Editing a minibinder against FliT

The target is FliT, a flagellar protein from Pseudoalteromonas. Its binding site is a mostly helical surface, where leucines and a phenylalanine lie among polar and charged side chains.

Target sequence: MQANIHDLQAQLEKVESALSEENIESCVELVNELHLMLESFFNSDSDIPSEAHPQLNQLLQKLDGYSSDILLKKNEAKSQLTSIVKNKKKVGLYNQIK

Starting binder, 83 residues: NNSSFSSSESERQIIERYYRVKLLKVLGEENIDYDEFFAKISNYDLEYLKYVLEELLEDGTFSEKARKKLERLLEMAEELISQ

All structures and effects on binding here are computed predictions, not laboratory measurements.

The binder starts with its first helix across the site. Its I14, Y18 and V21 meet a hydrophobic strip that includes FliT's L38, F42, L56 and L63, while its K22 and K40 form salt bridges with FliT's E39. Each mutant is built on, and compared with, the best design so far, called the template.

The first mutant, V21T with K25R, scores about the same as the start, which stays the template. Both edits lie in helix 1. Valine touched FliT's H35, L63 and D64; threonine touches L60 and L63 and hydrogen-bonds to D64. Arginine stays by the target's N32 and H35, adding a hydrogen bond to N32. The binder shifts and loses contacts elsewhere, perhaps offsetting the new bonds.

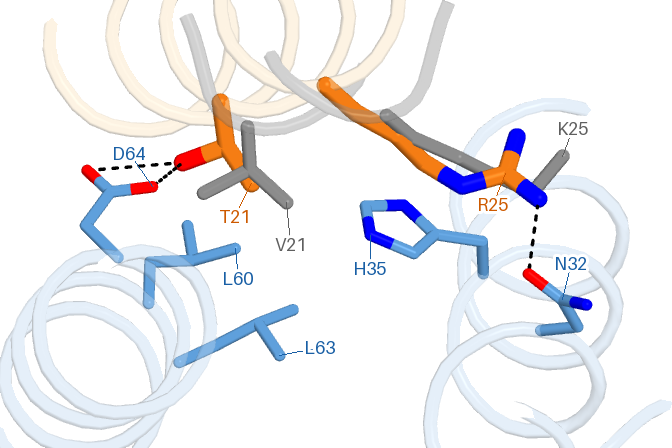
V21T and K25R near FliT's N32, H35 and D64, with old side chains gray, new ones orange and target residues blue. In every panel, a dashed line is a polar contact in that particular model; a bond that most other predictions lack is treated as absent in the text.

S7A with L24Y, also in helix 1, is predicted to impair binding. Position 7 only grazes FliT's H53 either way. Leucine 24 brushed the target's D64, whereas tyrosine rests against S67, S68 and I97. That added contact does not explain the decline.

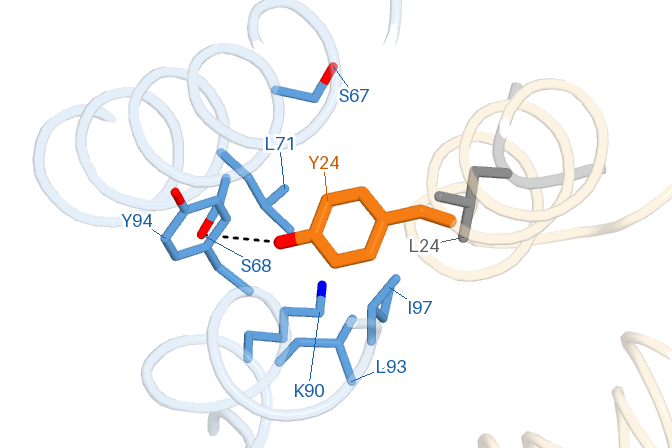
L24Y with FliT's S67, S68 and I97.

K40R, T61M and K65E together are superior by the score and become the template. In helix 2, arginine keeps the salt bridge to FliT's E39 and also lies against it. In helix 4, reversing the charge gives the previously unengaged position 65 a salt bridge to the target's K78. Loop residue 61 has no lasting contact before or after. Better charge pairing is a plausible cause, though no edit is tested alone.

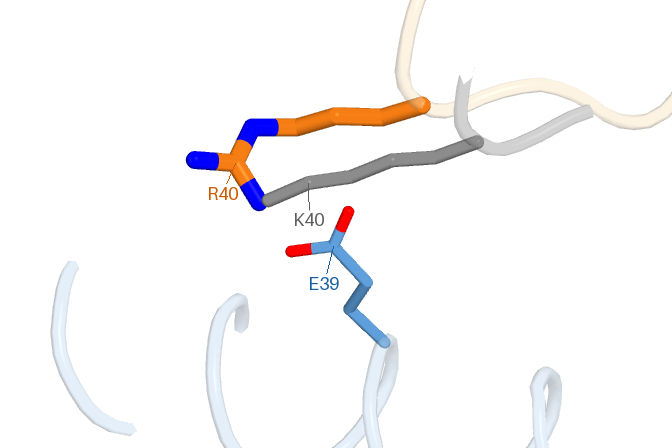
K40R beside FliT's E39.

S10I with L27V leaves predicted binding about level, and the template stands. In helix 1, isoleucine still touches FliT's H53 but cannot make serine's hydrogen bond, and the shorter valine nearly loses leucine's contact with the target's L71. Neither interaction seems decisive.

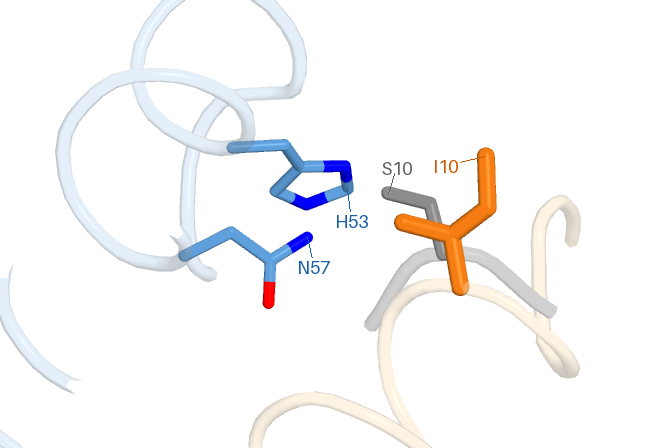
S10I with FliT's H53 and N57.

The pair I14D and K25Y is predicted to impair binding severely. The binder's I14 sat among FliT's F42, H53, L56 and N57, and its K25 against the target's N32 and H35. The mutant cannot be placed reliably, so its contacts are unknown. A likely problem is the cost of burying aspartate's charge in a largely nonpolar pocket.

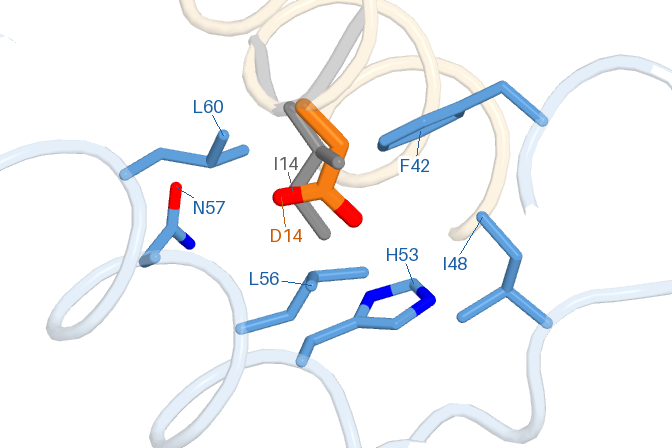
I14D overlaid on the template's pose, near FliT's F42, H53 and L56.

Y18H with R40L is far inferior by the score. Tyrosine spanned FliT's L38, F42 and L60, but the smaller, more polar histidine reaches only F42. Leucine gives up arginine's salt bridge to the target's E39 and finds no other partner. Either loss could account for the drop.

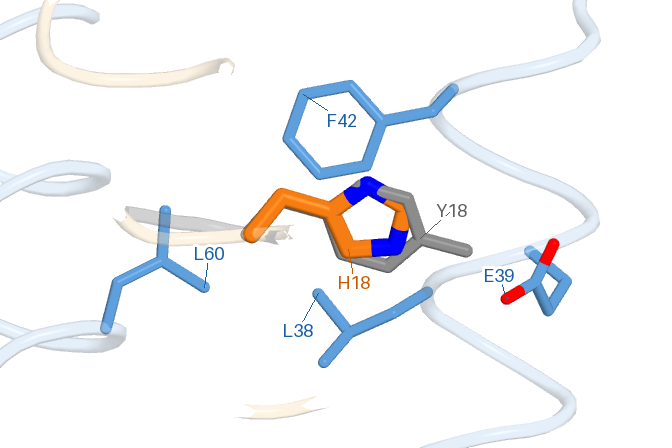
Y18H among FliT's L38, E39, F42 and L60.

Combining I14F with R40L is also predicted to impair binding greatly, and yields no dependable pose. Phenylalanine is hydrophobic, but its ring may not fit where isoleucine sat between FliT's F42 and L56. Since R40L again removes a charge that paired with the target's E39, the ring alone cannot be blamed.

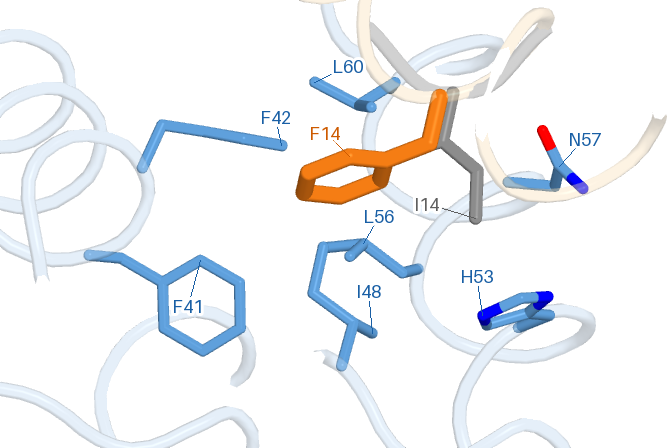
I14F overlaid on the template's pose, near FliT's F42, H53 and L56.

I14H with L27W scores far below the template. Histidine brings a polar ring to the pocket by FliT's F42, and bulky tryptophan replaces a leucine that touched the target's L71. The modelled complex is too uncertain to read, but the result fits a preference for an aliphatic side chain at binder position 14.

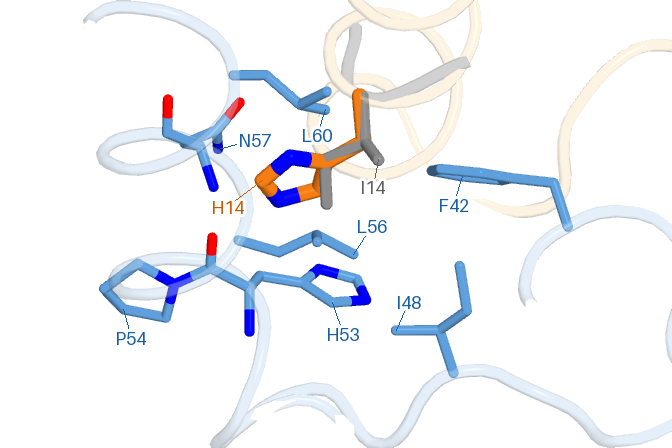
I14H overlaid on the template's pose, near FliT's F42, H53 and N57.

R17H with E30G is predicted to impair binding. From helix 1, arginine hydrogen-bonded to FliT's N57 and lay along L60 and Q61; histidine retains only L60. Binder position 30 has no stable contact in either form, although glycine could loosen its loop.

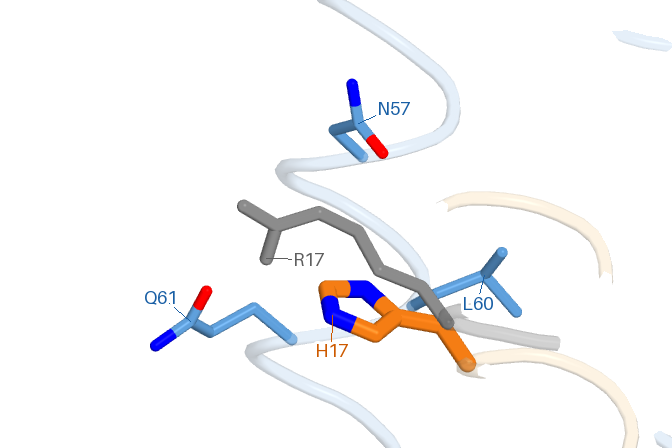
R17H with FliT's N57, L60 and Q61.

The mutant carrying V21A and R40H is much inferior by the score. Alanine keeps valine's contact with FliT's L63 but loses D64. Histidine, shorter than arginine and mostly neutral, hardly reaches the target's E39. Thinner packing and a missing salt bridge may both contribute.

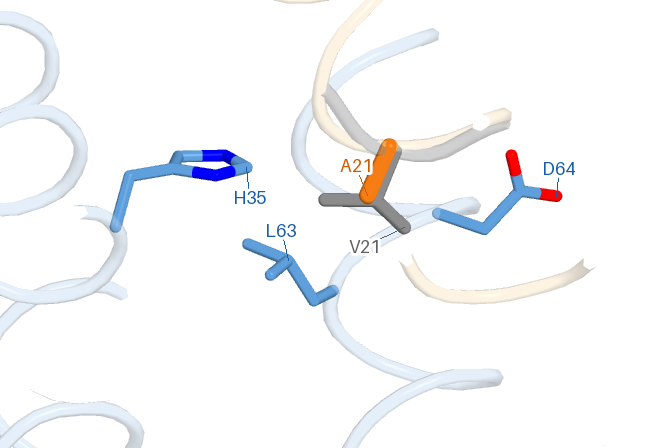
V21A near FliT's H35, L63 and D64, with the old binder overlaid on the new pose.

Y18A, L24P and E30I together are predicted to impair binding sharply, leaving no trustworthy placement. Alanine removes the ring that covered FliT's L38, F42 and L60. Proline replaces a leucine that touched the target's S67 and, lacking a backbone amide hydrogen, may disrupt helix 1. The binder's E30 had no persistent contact to lose.

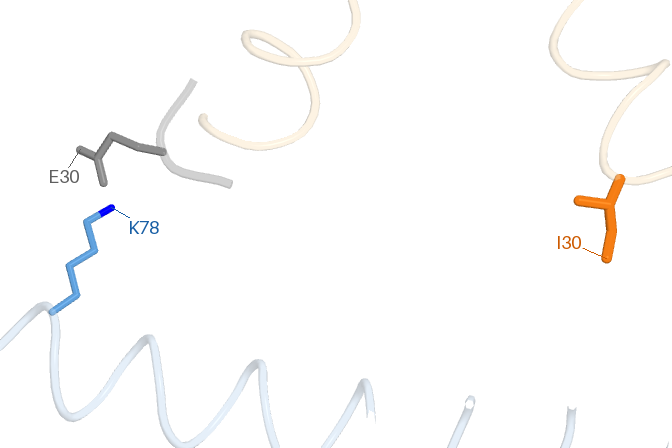
E30I overlaid on the template's pose, with FliT's K78.

I15R with V21L is predicted to improve binding, and both edits enter the template. Isoleucine 15, in helix 1, had no regular partner; arginine lies against FliT's F42 and hydrogen-bonds to its backbone. Leucine 21 adds the target's L60 to L63 and D64, plausibly filling the strip more fully than valine. The binder shifts: its E11 now meets FliT's I48, its R17 lets go of N57 and Q61, and its Y18 leaves L60. The gain cannot be assigned to one edit.

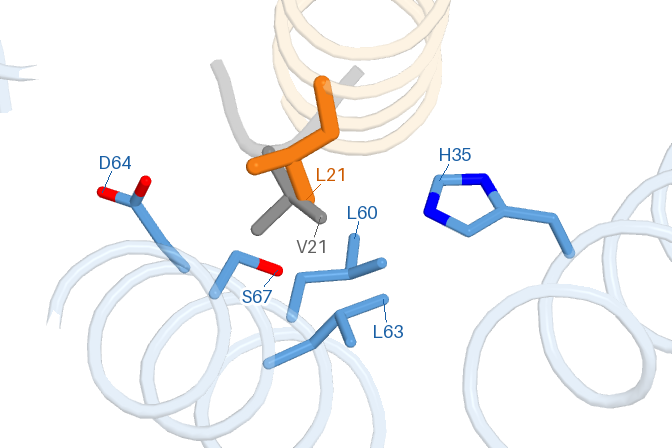
V21L with FliT's L60, L63 and D64.

L24E with L27N is far inferior to this template by the score. Both leucines only skimmed FliT's Y94. Glutamate now sits near the target's D64, where the like charges probably repel, and asparagine, a poor helix former, makes no lasting contact. The pose shifts and the binder's R17 regains its hydrogen bond to FliT's N57, evidently without compensating.

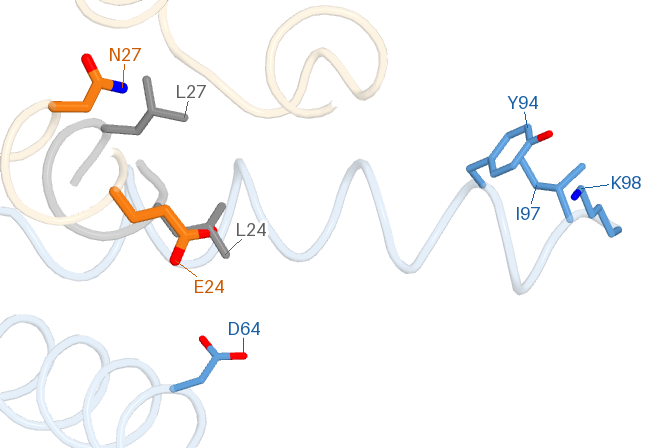
L24E and L27N with FliT's D64 and Y94.

For E11G with I14M, the prediction is greatly impaired binding. Glutamate 11, though close to FliT's acidic D47, rested on I48 and hydrogen-bonded to its backbone. Glycine merely grazes the target's H53 and may destabilize helix 1. Methionine keeps all of isoleucine's partners and adds FliT's I48, so the contacts point toward E11G, though methionine's flexibility may carry its own cost.

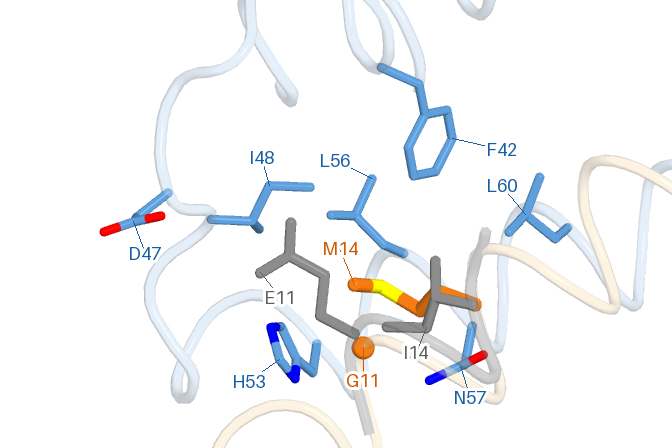
E11G and I14M near FliT's F42, D47, I48 and H53.

S7P with A66N is superior by the score and is carried forward. Serine had no steady partner, whereas proline settles against FliT's S50 as the pose shifts. Proline is generally easier to accommodate near the start of a helix, as here, than deep within one. Binder position 66, in helix 4, stays off the interface, but an indirect effect is possible.

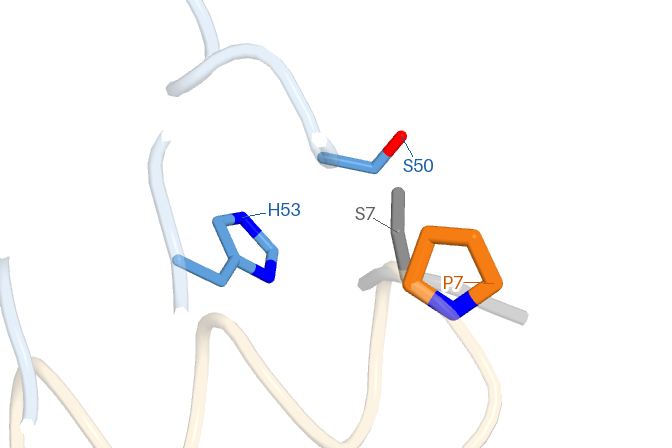
S7P with FliT's S50 and H53.

E11S with G28A is predicted to impair binding. Serine only brushes FliT's I48 and H53, losing glutamate's hydrogen bond to the I48 backbone. Alanine 28, late in helix 1, gains a contact with the target's I97. As with glycine, the shorter residue at position 11 seems unable to hold the target's loop.

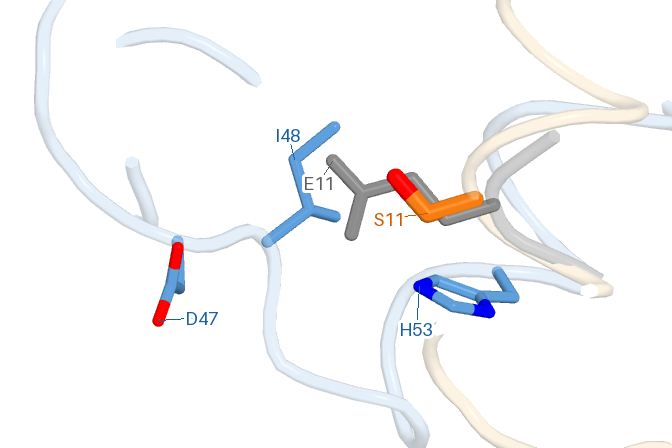
E11S with FliT's D47, I48 and H53.

P7S with R15K is inferior by the score. Serine gives up the contact with FliT's S50, and lysine still touches F42 but lacks arginine's bond to its backbone. The binder's E11 and I14 also stop resting against the target's I48 and N57, respectively. This suggests that proline, arginine or both help seat the helix.

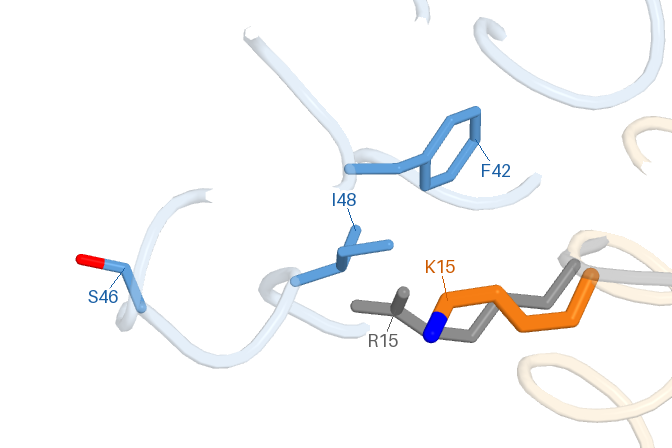
R15K with FliT's F42, S46 and I48.

The best design overall is therefore the template carrying S7P, I15R, V21L, K40R, T61M, K65E and A66N. It is far superior to the start by the score, and its interface is predicted with confidence.

Final sequence: NNSSFSPSESERQIRERYYRLKLLKVLGEENIDYDEFFARISNYDLEYLKYVLEELLEDGMFSEENRKKLERLLEMAEELISQ

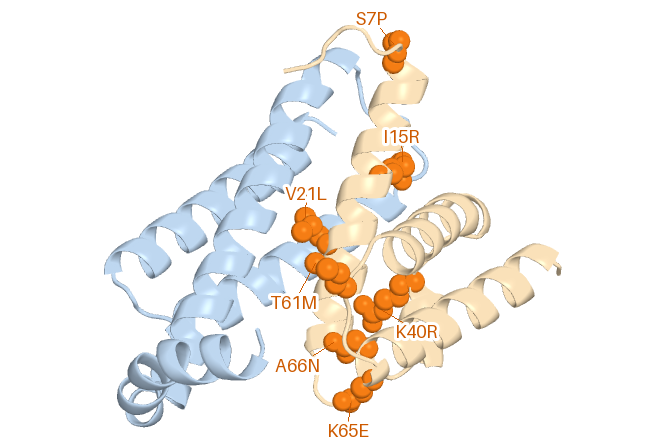
The final complex, with FliT pale blue, the binder pale orange and side chains that differ from the start as orange spheres.

The predictions favor a binder whose first helix covers FliT's hydrophobic strip with isoleucine at 14, tyrosine at 18 and leucine at 21. Around that core they favor long polar side chains: glutamate at 11 and arginine at 15 to reach the target's backbone at I48 and F42, arginine at 17 along the target's L60, and arginine at 40, joined by the unedited K22, to pair with the target's E39. Proline suits position 7. Because edits always came in groups, each preference is an inference.

The changes to avoid, by the same predictions, are a charge or ring at binder position 14, shorter side chains at 11, 17 or 18, alanine at 21 and loss of the positive charge at 40. Position 24 appears best left as leucine, and especially unsuited to a helix-breaking proline or an acid facing FliT's D64.